Scientist: The target is a glycolipid transfer protein domain-containing protein from Percomorphaceae.

Target sequence: KICPGQTFQVSLLLSHLLAAPAYTSDVLLQPYLSSWDELVKFMDALGPMVGLISKEIESKTSIILTGKNKVSKHIGAYHSVRSMIWVELNRGVVNFHHQTDSGCRTLLRLHRALLWLKLFLEKLAETPATGHFRSPSELCREAYQNTLAMHHTWFVRRAAELAFIALPERGFFFRLVCVQNQEGLRTILNRVARAIGEVYDRTQKALEENGMLDLP

Starting minibinder: MKSKKIIAIIIKFLRSLLKGLFSGDEDEEDEKEAFKEFKKEVEGSLEESDDDDDEDVKIARKFMKFFEKR

All structures and outcomes here come from a prediction model, so real binding may differ.

The first step is R15H+F22Q+K69M in the binder. What happens?

Colleague: Computed binding goes down sharply, and the model cannot place the binder reliably. Originally, F22 rests against target I53, E56, I57 and A113, while R15 meets target L52 and K69 meets W154. Losing the ring from a partly hydrophobic site is a plausible cause, though all three mutations could contribute.

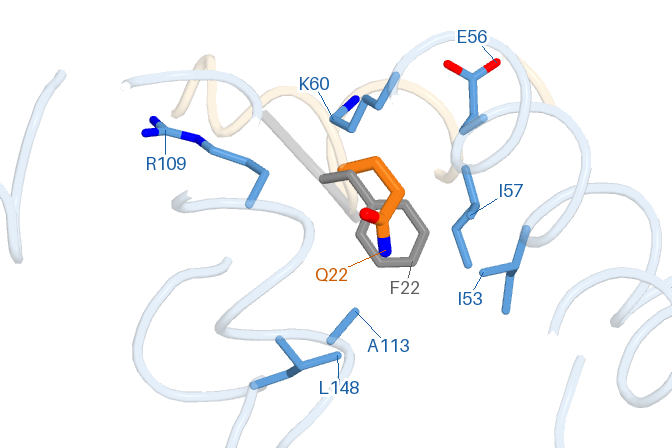
Binder F22Q near target I53, E56, I57 and A113, with the old side chain gray, the new one orange and target residues blue. Each close-up shows one of several predicted models, with close polar atoms joined by dashes; the description keeps to bonds found in a majority of the models.

Scientist: What about L18F+L21F on the starting design?

Colleague: The modelled interaction gets stronger, making this the reference. Binder F18 keeps the leucine's contacts with target L52 and A159 and adds M49, I53 and A160. F21 gives up target V156 but reaches W116 and L148, retaining I53, Y144 and its backbone hydrogen bond to H152. The larger rings probably fill this nonpolar surface better, though their shares can't be separated.

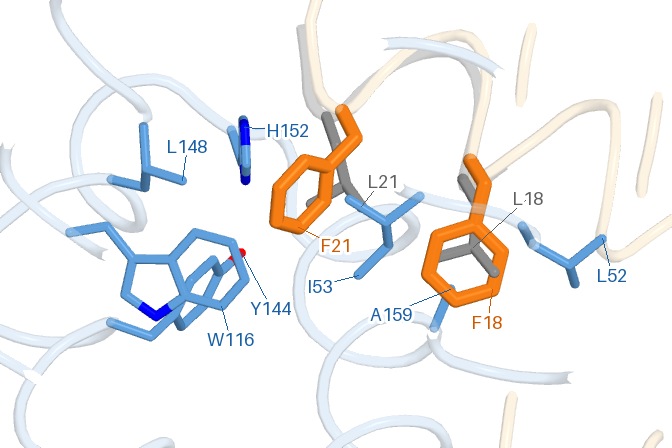
Binder L21F and L18F among target L52, I53, W116, Y144, L148, H152 and A159.

Scientist: And G20M+F21T+R70I?

Colleague: That is predicted to be very harmful, with no dependable binding position. Threonine is probably too small and polar to replace binder F21. Methionine may also crowd the spot where G20 grazes target H152 and V156. Binder R70 has no lasting contact to lose.

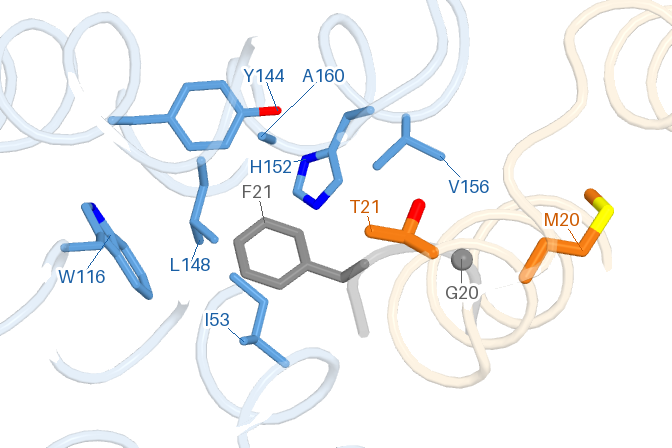
Binder F21T and G20M, overlaid on the reference pose, near target I53, W116, Y144, H152 and V156.

Scientist: How does F21N+F66Q+R70Q fare?

Colleague: It is far inferior by the score. Binder N21 touches only target V156, losing the ring's contacts and the hydrogen bond to H152. Neighbouring F22 shifts from target I57, R109 and A113 toward L148 and H152. Q66 loses the backbone bond to target R158, and position 70 stays uninvolved. A small amide seems a poor filler for F21's hydrophobic site.

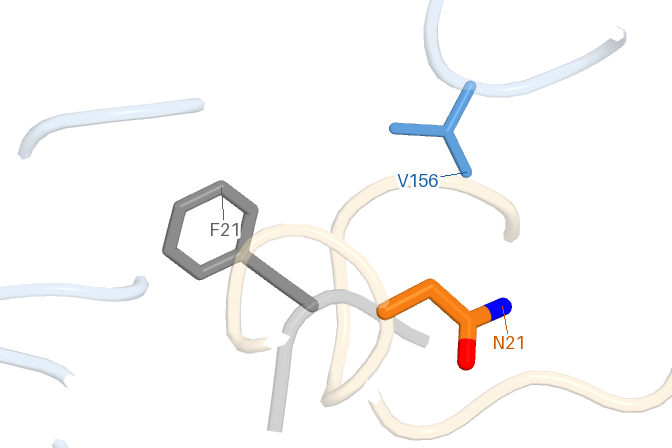
Binder F21N beside target V156, with the old binder overlaid on the new pose.

Scientist: What does F22K+E31D+K32S do?

Colleague: It is expected to reduce affinity greatly, and the binder's placement becomes uncertain. Lysine puts a positive charge where F22 lies near target K60 and R109, which may repel it. Shortening binder E31 and K32 could also cost their contacts with target F155 and the hydrogen bond from E31 to T153.

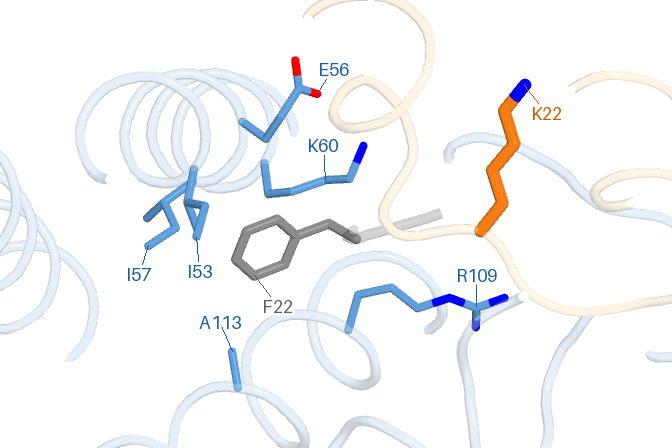
Binder F22K, overlaid on the reference pose, among target I53, E56, I57, K60, R109 and A113.

Scientist: And F67K alone?

Colleague: Computed binding goes up, and this becomes the reference. Binder F67 lies against target F155, R158, A159 and L162, whereas lysine only brushes R158. F66 also loses packing against target R158 and L162, and K19 leaves target E56. Meanwhile, binder I10 gains target M49 and L162, and I11 gains P48. My inference is that removing the ring lets the first helix settle closer.

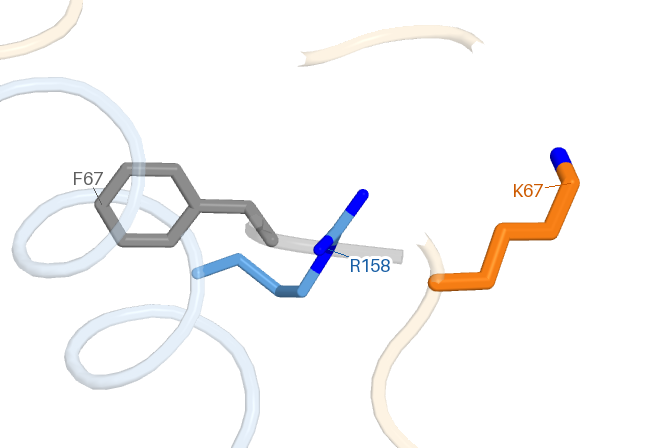
Binder F67K beside target R158, with the old binder overlaid on the new pose.

Scientist: What comes of I7L+F18I+F22Y?

Colleague: The modelled interaction gets much weaker, with no trustworthy arrangement. Isoleucine may fail to span binder F18's site across target L52, I53, A159, A160 and A163, and tyrosine's hydroxyl may not fit where F22 sits. Binder I7 has only a glancing contact with target M49, so it is a less likely cause.

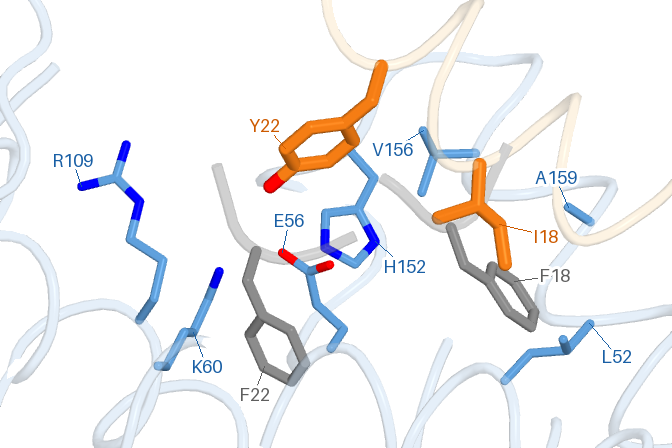
Binder F18I and F22Y near target L52, E56, K60, R109 and A159.

Scientist: What if both stay aromatic, with F21H+F22Y?

Colleague: Computed binding drops steeply, and the model finds no convincing fit. Both mutations add polarity, at 21 against target I53 and L148, and at 22 against I57 and A113. Being aromatic apparently isn't enough for this pair, though neither mutation is tested alone.

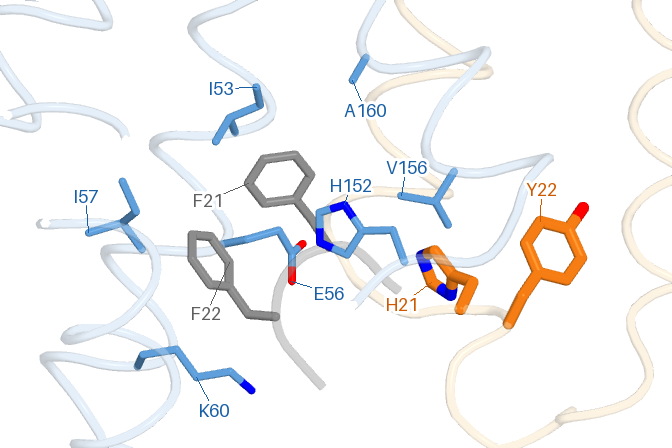
Binder F21H and F22Y, overlaid on the reference pose, near target I53, E56, I57, K60 and H152.

Scientist: How about I11M+A34I+F66T?

Colleague: That is predicted to be helpful, and it is carried forward as the reference. Binder M11 meets the same target P48, M49 and L52 as isoleucine, T66 keeps the backbone bond to target R158, and position 34 makes no consistent contact before or after. Binder F21 even loses target W116. The contacts don't explain the gain.

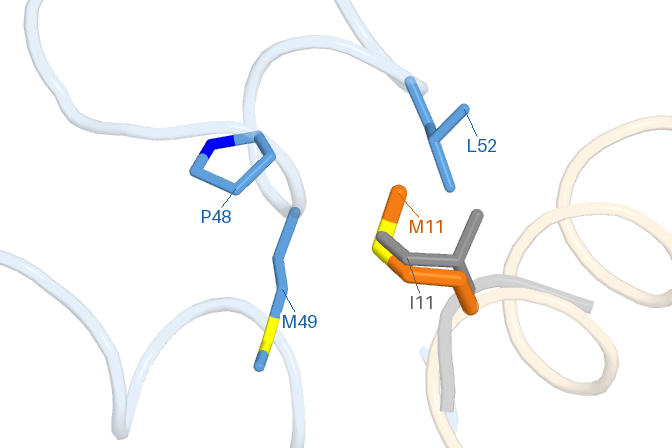
Binder I11M against target P48, M49 and L52.

Scientist: And K32Q+F35Y?

Colleague: It is predicted to be harmless but no real improvement, so the reference stays. Binder Q32 still touches target F155. Y35 keeps target W154 and F155 and adds a hydrogen bond to R158. However, binder T66 loses its own bond to R158, G24 loses its bond to target Q99, and E26 leaves T153. The gains and losses may cancel.

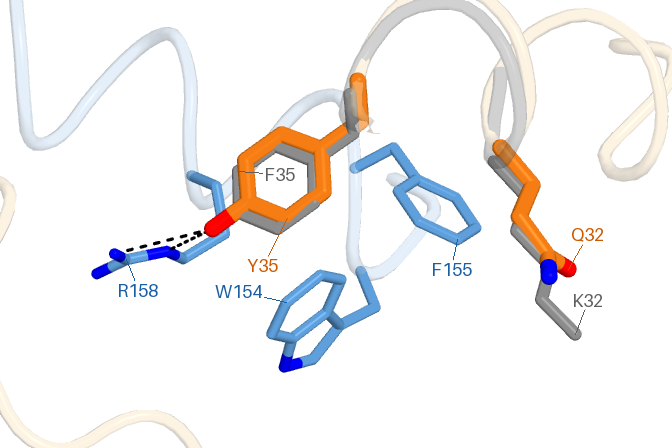
Binder F35Y and K32Q beside target W154, F155 and R158.

Scientist: What is the effect of F22L+D53N+K67F?

Colleague: It is expected to reduce affinity. Binder L22 keeps target E56, I57 and K60 and the backbone bond to R109, but loses packing against R109 and A113. Binder position 53 stays off the interface. The restored F67 meets target W154 and R158, while binder I59 leaves target M49 and the G24 and T66 backbone bonds disappear. Either the shorter leucine or the returning ring could be responsible.

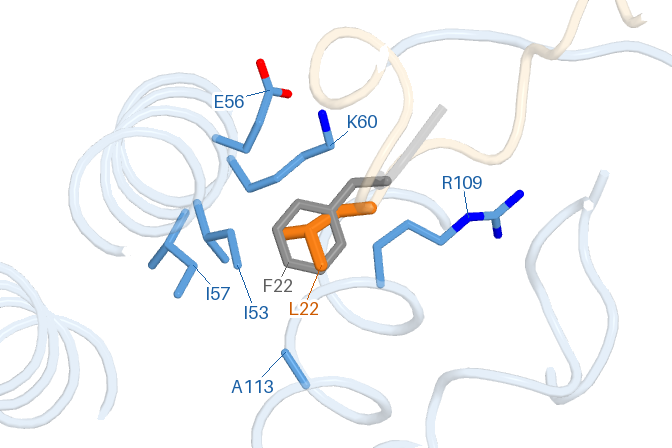
Binder F22L among target I53, E56, I57, K60, R109 and A113.

Scientist: And L17I+K32Q+K67F?

Colleague: That is far inferior by the score. Binder I17 retains target F155, V156 and A159, and Q32 retains F155. F67 gains target W154, F155 and R158, but binder I10 loses target M49 and L162, and F13 loses A159. This fits the idea that a ring at 67 displaces the first helix, although isoleucine's branching could also disturb it.

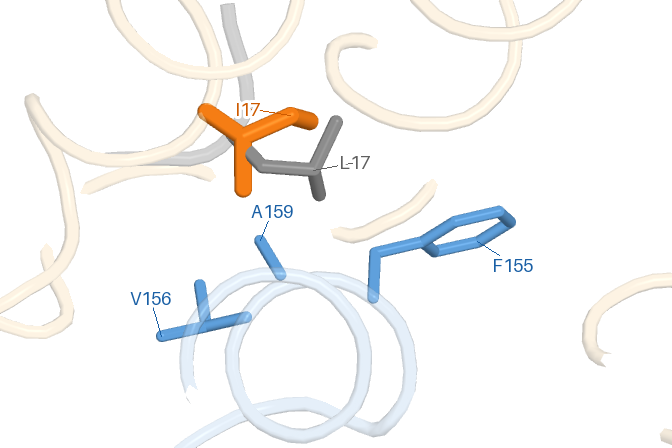
Binder L17I against target F155, V156 and A159.

Scientist: What about F22L+K65E+K67F?

Colleague: Computed binding goes down a long way. As with F22L+D53N+K67F, binder L22 loses packing against target R109 and A113, and F67 meets W154 and R158. Binder position 65 has no stable target contact with either charge, so the contacts don't explain the larger drop.

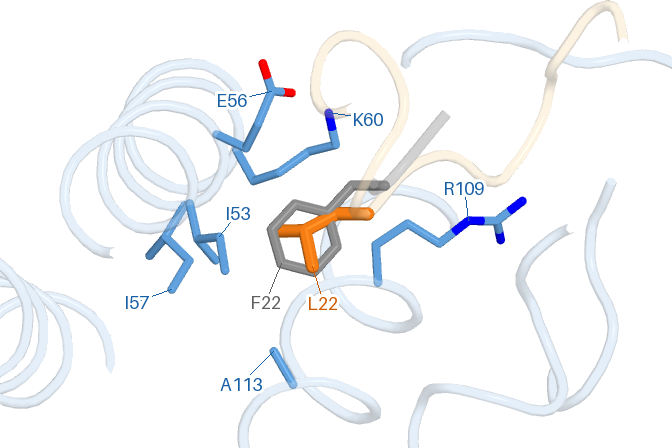
Binder F22L near target I53, E56, I57, K60, R109 and A113.

Scientist: How does M11Y+F18R+E28I do?

Colleague: The modelled interaction weakens greatly. Binder Y11 keeps target P48, M49 and L52, and I28 trades target T153 for F155. R18 abandons the ring's hydrophobic site and only skims target L52, K55 and E56, while binder F22 loses its packing against K60 and R109. Burying a charge is costly, so arginine is the likeliest cause.

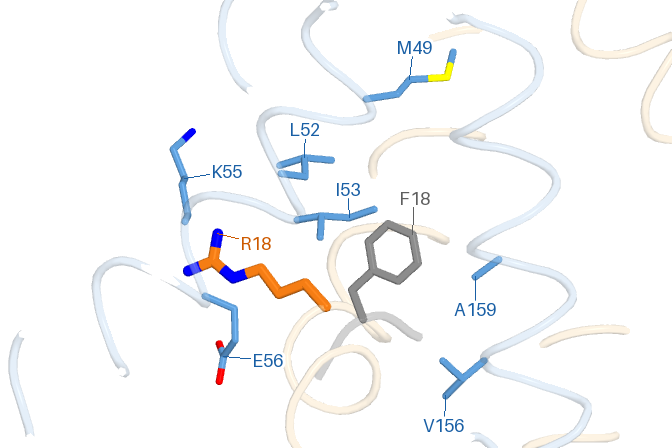
Binder F18R near target L52, I53, K55, E56 and A159.

Scientist: And F21L+E31V+K32I?

Colleague: It is predicted to be strongly harmful, leaving the binder without a reliable position. Leucine offers less surface than binder F21 to target I53, L148 and H152, but the starting design accommodates it. The other mutations may therefore matter: valine cannot make E31's hydrogen bond to target T153, and both branched residues could disturb the helix beside target F155.

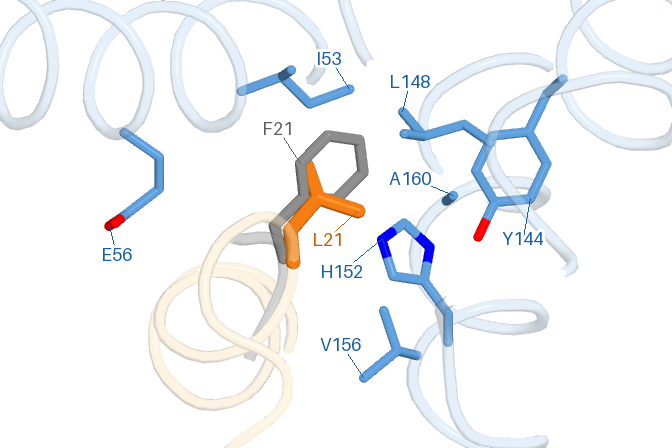
Binder F21L, with target I53, Y144, L148, H152 and V156 nearby.

Scientist: Which design is best overall?

Colleague: The one carrying I11M+L18F+L21F+A34I+F66T+F67K. It is far superior to the start by the score, and its interface is modelled with confidence.

Final sequence: MKSKKIIAIIMKFLRSLFKGFFSGDEDEEDEKEIFKEFKKEVEGSLEESDDDDDEDVKIARKFMKTKEKR

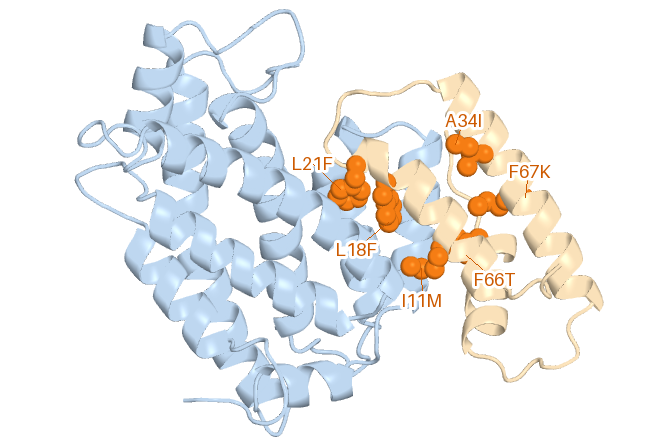
The final complex, with the target pale blue, the binder pale orange and side chains that differ from the start as orange spheres.

Scientist: So what does this target want from a binder?

Colleague: The predictions favor a hydrophobic helix face, with binder I10, M11, F13, L14 and L17 covering target P48, M49, L52, F155, A159 and L162. They favor phenylalanine at binder 18, 21 and 22: F18 between target L52, I53 and A159, F21 against I53, L148 and H152, and F22 reaching I57, R109 and A113.

Around that core, the favored design has binder E31 hydrogen bonding to target T153, an aromatic residue at 35 against W154 and F155, and nonpolar I59 and F63 near target I165. At binder 67, lysine is favored over phenylalanine, despite touching less of the target.

The predictions argue against phenylalanine at 67 and against smaller, more polar or charged residues at 18, 21 and 22. Only position 67 is tested alone, so the other preferences are inferred from combined mutations.